The target is a ketosteroid isomerase-like protein from Enterovirga.

Target sequence: MVTKSEVEALLRAAYAARQRGDLDEVMGFFGEGAHFSVSGSAAASPVPTVASGSAAICEVLRRLVSAFEFKEATIVSLVVDGAEAAVHWHVHVRSLATGEEAETDILDMLRIEDGRIVSLRQFADTALINRLLGR

Starting nanobody, numbered sequentially along the chain: QVQLQESGGGLVQAGGSLRLSCAASGIISSDYLQAWYRQTPGKQRERIAIIFSSGNPFYVDSVKGRFTISRDDAKNTMYLQMNSLIPEDTAVYYCNLDVFKGGSTEEFWGRGTQVTVSS

Nothing here was measured in a lab: every structure and every effect is a computed prediction.

## Trial 1: position 54

With lysine in place of the binder's Ser54, in CDR2, predicted affinity decreases sharply. Serine hydrogen-bonds to the target's Glu6, whereas the variant cannot be placed reliably. Lysine complements glutamate in charge, but may be too long for this spot.

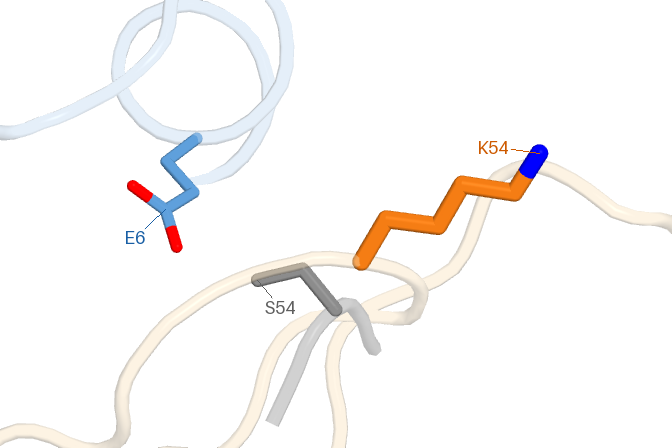
Lysine in place of Ser54 near Glu6, with the old side chain gray, the new one orange and target residues blue. Only one of the repeated predictions is pictured each time, with dashes for its possible hydrogen bonds; the discussion ignores those that don't recur across predictions.

## Trial 2: position 52

Glycine in place of Phe52, also in CDR2, ranks far worse. The ring rests against the target's helical Glu6 and Ala9, and without it the binding mode becomes uncertain. Glycine probably leaves a gap where nonpolar bulk is needed.

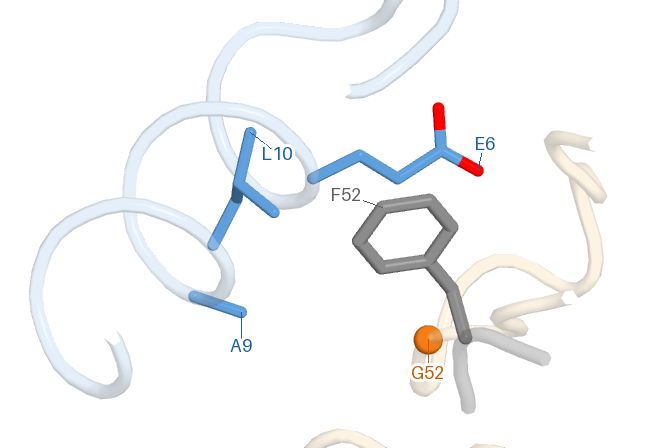
Glycine in place of Phe52, with target Glu6, Ala9 and Leu10.

## Trial 3: positions 52, 58, 105 and 107

Leucine replaces Phe52 and Thr105, aspartate replaces Phe58, and arginine replaces Glu107. The modelled interface deteriorates severely, and no dependable pose emerges. Phe58 normally lies against the target's Val2, Asp114 and Gly115, so aspartate could both lose packing and repel Asp114, though the four effects cannot be separated.

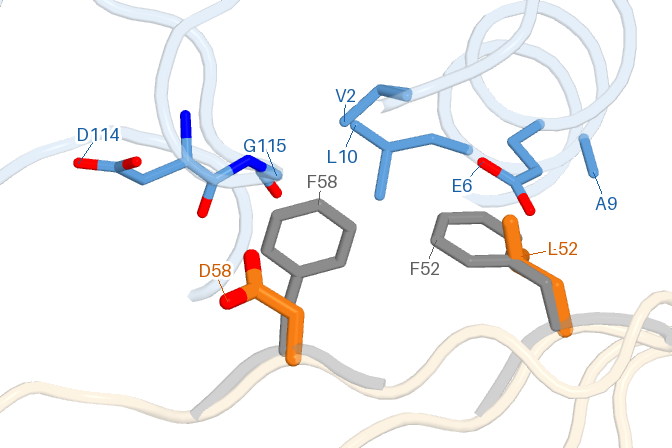
Aspartate at 58 and leucine at 52, overlaid on the earlier pose, with target Val2, Glu6, Ala9 and Asp114.

## Trial 4: positions 33, 50, 54 and 100

Valine in place of Leu33, leucine in place of Ile50, aspartate in place of Ser54 and tyrosine in place of Phe100 together score far below the starting design. The variant has no trustworthy placement. One suspect is aspartate, which would bring negative charge beside the target's Glu6.

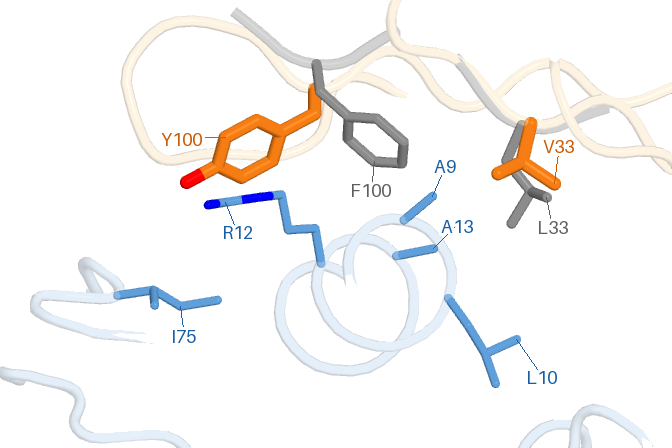
Tyrosine at 100 and valine at 33, overlaid on the earlier pose, with target Ala9, Leu10, Arg12 and Ala13.

## Trial 5: positions 50, 54, 58 and 100

Tyrosine replaces Ile50 and Phe100, methionine replaces Ser54, and serine replaces Phe58. The set is predicted to be strongly deleterious and leaves the pose unresolved. Methionine cannot donate serine's hydrogen bond, and tyrosine adds a hydroxyl to a ring that meets the target's Ala9, Arg12 and Ala13. Neither is isolated as the cause.

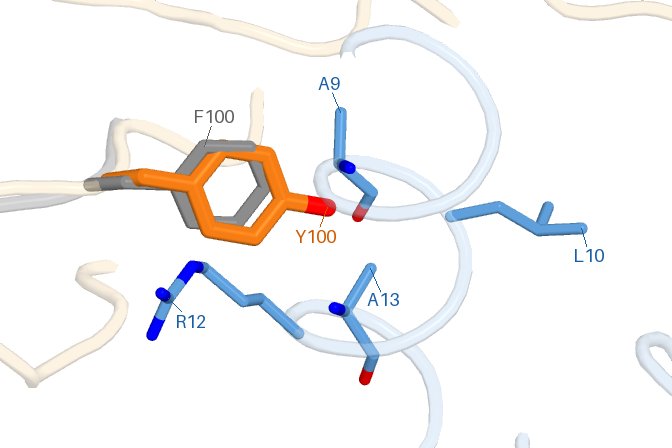
Tyrosine in place of Phe100, overlaid on the earlier pose, with target Ala9, Arg12 and Ala13.

## Trial 6: positions 56, 58, 102 and 107

With lysine in place of Asn56, tyrosine in place of Phe58, and leucine in place of both Gly102 and Glu107, the design ranks far worse. Asn56 hydrogen-bonds to the target's Glu6 and the backbone of Met1, an arrangement lysine might not reproduce. The new pose is too uncertain to check.

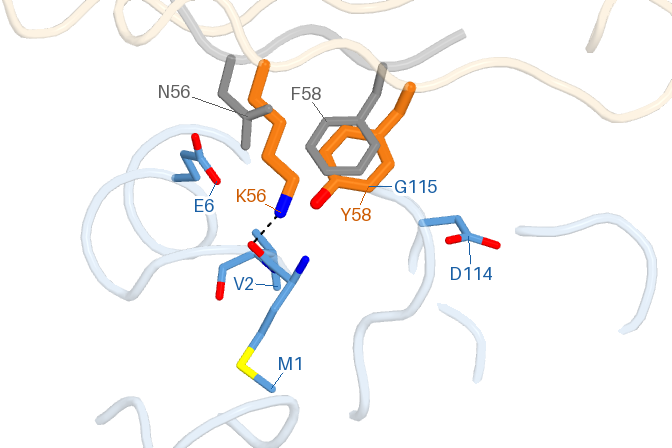
Tyrosine at 58 and lysine at 56, with target Met1, Val2, Glu6 and Asp114.

## Trial 7: positions 52, 56, 98 and 102

Tyrosine replaces Phe52, serine replaces Asn56 and Asp98, and alanine replaces Gly102. Predicted affinity decreases steeply, with no credible pose. Asp98 and Gly102 only graze the target, so suspicion falls on the two CDR2 substitutions around its Glu6. The starting sequence remains the working design.

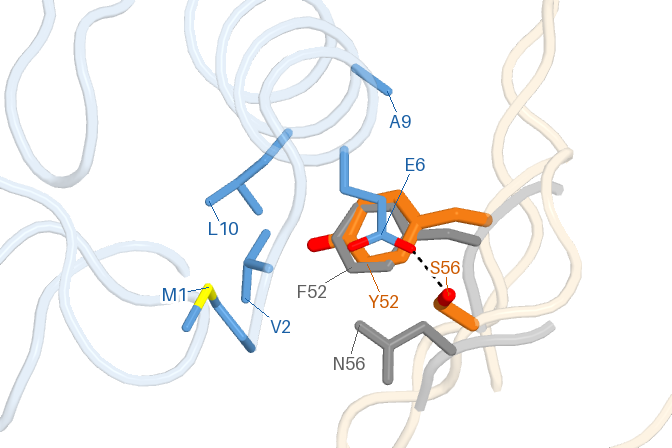
Tyrosine at 52 and serine at 56, with target Met1, Glu6 and Ala9.

## Trial 8: position 107

With serine in place of Glu107, in CDR3, the modelled interface improves greatly. Glutamate forms a salt bridge with the target's Arg20 but also sits near its negatively charged Glu25. Serine hydrogen-bonds to Arg20 without that repulsion, which plausibly outweighs the lost bridge. Elsewhere, the binder's Leu33 gains packing against Ala9, while Phe58 loses Val2. This becomes the working design.

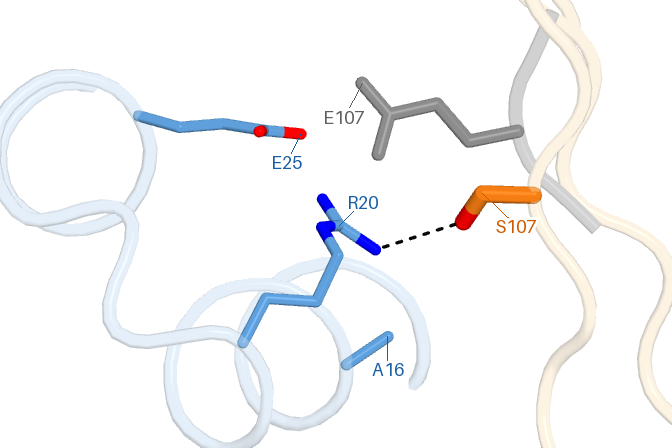
Serine in place of Glu107, with target Ala16, Arg20 and Glu25.

## Trial 9: positions 28, 100, 104 and 105

Proline replaces Ile28, leucine replaces Phe100, arginine replaces Ser104, and valine replaces Thr105. The variant scores far below the working design and cannot be positioned with confidence. Ile28 has no lasting target contact, but proline could reshape CDR1, and leucine may fit the target's helix differently from Phe100. The contacts identify no single cause.

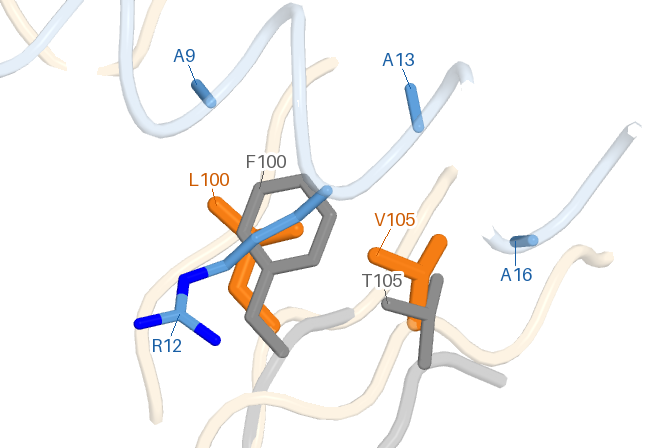
Leucine at 100 and valine at 105, overlaid on the earlier pose, with target Ala9, Arg12, Ala13 and Ala16.

## Trial 10: position 103

Aspartate in place of Gly103, in CDR3, is predicted to be beneficial and is carried forward. Glycine's backbone hydrogen bond to the target's Ile75 disappears, and aspartate only brushes Arg12. The pose shifts: the binder's Leu33 trades Ala9 for Leu10 and Phe29, Tyr37 hydrogen-bonds to the Glu25 backbone, and Gln44 leaves Asp24. The gain may come from this repositioning more than from aspartate's own contact.

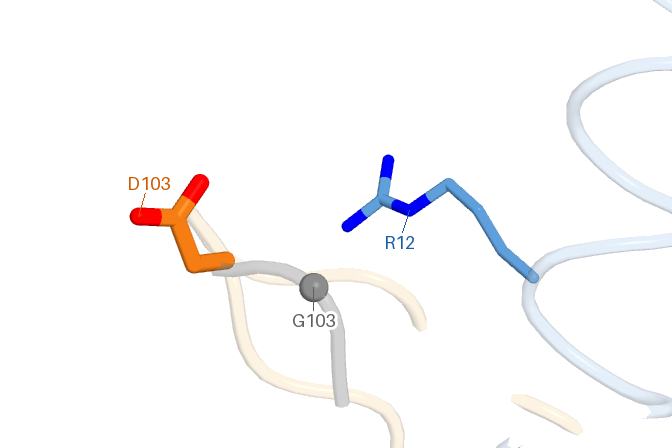
Aspartate in place of Gly103 near target Arg12, with the old binder overlaid on the new pose.

## Trial 11: positions 50, 98, 100 and 105

Leucine replaces Ile50, asparagine replaces Asp98, isoleucine replaces Phe100, and valine replaces Thr105. The combination ranks better and becomes the working design.

Asn98 keeps its contact with the target's Ala13 and turns a like-charge encounter with Glu25 into a hydrogen bond. Val105 adds Arg12 to its contact with Ala16, Ile100 retains only Ala9, and Leu50 stays marginal. The binder's Asp103 gains a salt bridge to Arg12, while Phe58 loses Gly115 and Trp109 loses a hydrogen bond to Asp22.

Relief of repulsion is a plausible contributor, but credit belongs to the whole set. Leu50 and Val105 each appeared in a much poorer variant earlier, so a group's result says little about its members.

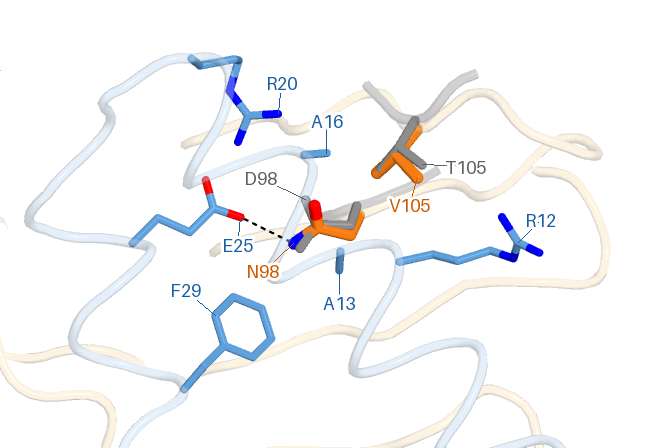
Valine at 105 and asparagine at 98, with target Arg12, Ala13, Ala16 and Glu25.

## Trial 12: position 31

Serine in place of Asp31, in CDR1, is predicted to be neutral and is not kept. Aspartate only skims the target's Ala9 and serine makes no persistent contact, so little seems at stake.

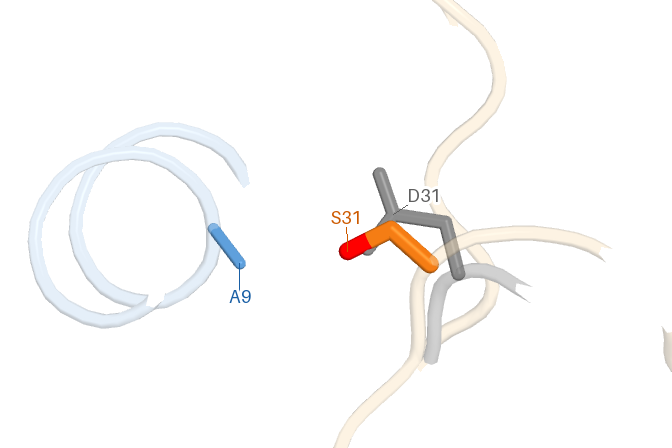
Serine in place of Asp31, with target Ala9.

## Trial 13: position 54

With asparagine in place of Ser54, predicted affinity is essentially unchanged. The hydrogen bond to the target's Glu6 survives, although the binder's Phe52 loses Val2 and Asn56 loses its bond to Met1. Given the lysine result, a compact, neutral donor appears to suit this position. Serine stays.

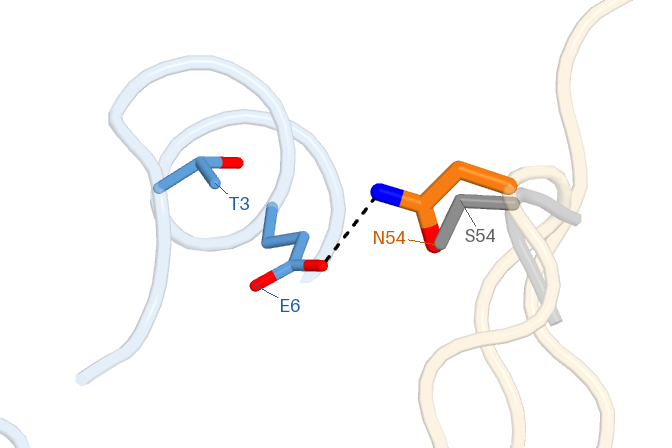
Asparagine in place of Ser54, with target Thr3 and Glu6.

## Trial 14: position 103

Glycine in place of Asp103 ranks about the same as the working design, which keeps aspartate. The salt bridge to the target's Arg12 vanishes with nothing replacing it. Aspartate's earlier benefit therefore seems to depend on context, perhaps because the substitutions of trial 11 now support the pose without it.

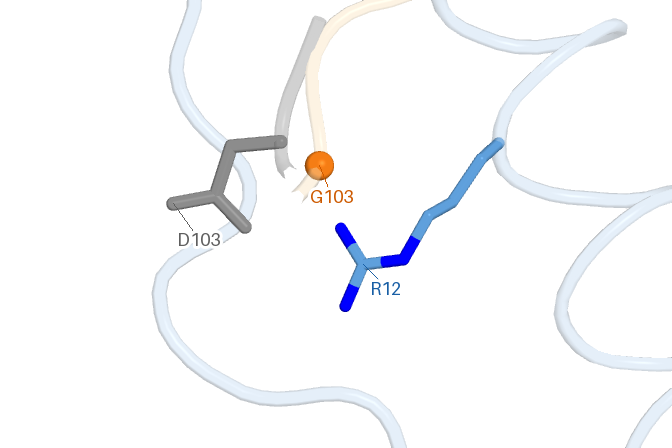
Glycine in place of Asp103, with target Arg12.

## Trial 15: positions 52, 96, 98 and 102

With lysine in place of Phe52, leucine in place of Asn96 and Asn98, and serine in place of Gly102, the modelled interface deteriorates drastically. The pose moves, and none of the new residues holds a contact. Phe52's packing against the target's Val2, Glu6 and Leu10 is lost, as are the hydrogen bonds from Asn98 to Glu25 and Ser54 to Glu6. Charge at a nonpolar position may contribute, but is not tested alone.

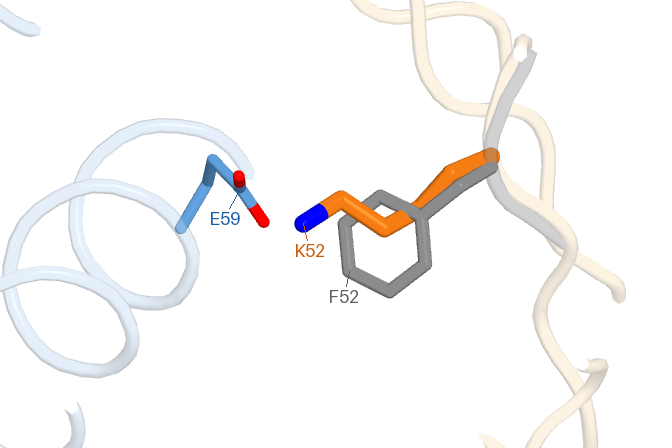
Lysine in place of Phe52, with target Glu59 and the old binder overlaid on the new pose.

## Trial 16: position 102

Leucine in place of Gly102, in CDR3, scores level with the working design and is not adopted. Where glycine has only slight contact with the target's Arg12, the backbones of Leu102 and Lys101 now hydrogen-bond to it. The binder's Ile100 switches from Ala9 to Arg12, and Asp103 loses its salt bridge. These changes appear to cancel.

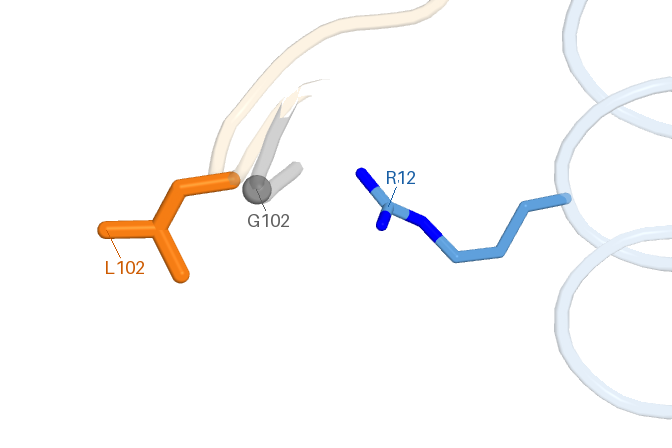
Leucine in place of Gly102, with target Arg12.

## The resulting design

The best design is that of trial 11, carrying Leu50, Asn98, Ile100, Asp103, Val105 and Ser107. It ranks far better than the start, and its interface is predicted with confidence.

Final sequence: QVQLQESGGGLVQAGGSLRLSCAASGIISSDYLQAWYRQTPGKQRERIALIFSSGNPFYVDSVKGRFTISRDDAKNTMYLQMNSLIPEDTAVYYCNLNVIKGDSVESFWGRGTQVTVSS

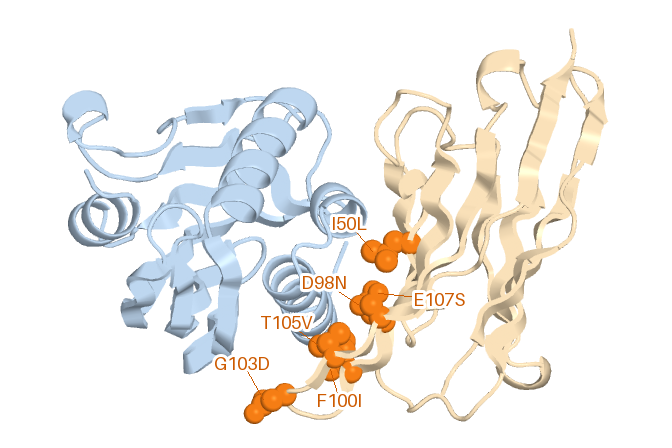
The final complex, with the target pale blue, the binder pale orange and the substituted side chains as orange spheres.

The predictions favor a CDR2 fitted around the target's N-terminus and Glu6: phenylalanine at 52, a compact neutral donor at 54, and Asn56 and Phe58 retained, though those two were only changed in groups. The binder's framework adds Tyr37 and Trp109 against Glu25, Arg45 paired with Asp24, and Arg47 bonded to the backbones of Gly28 and Gly115.

In CDR3, they favor neutral polar residues at 98 and especially 107, both of which hydrogen-bond to the target's Glu25 in the final model. Isoleucine at 100 and valine at 105 suit the helix face bearing Ala9, Arg12 and Ala16, while positions 102 and 103 tolerate the single changes tried in this design. The predictions argue against negative charge near Glu25, lysine at 54 and removal of the side chain at 52.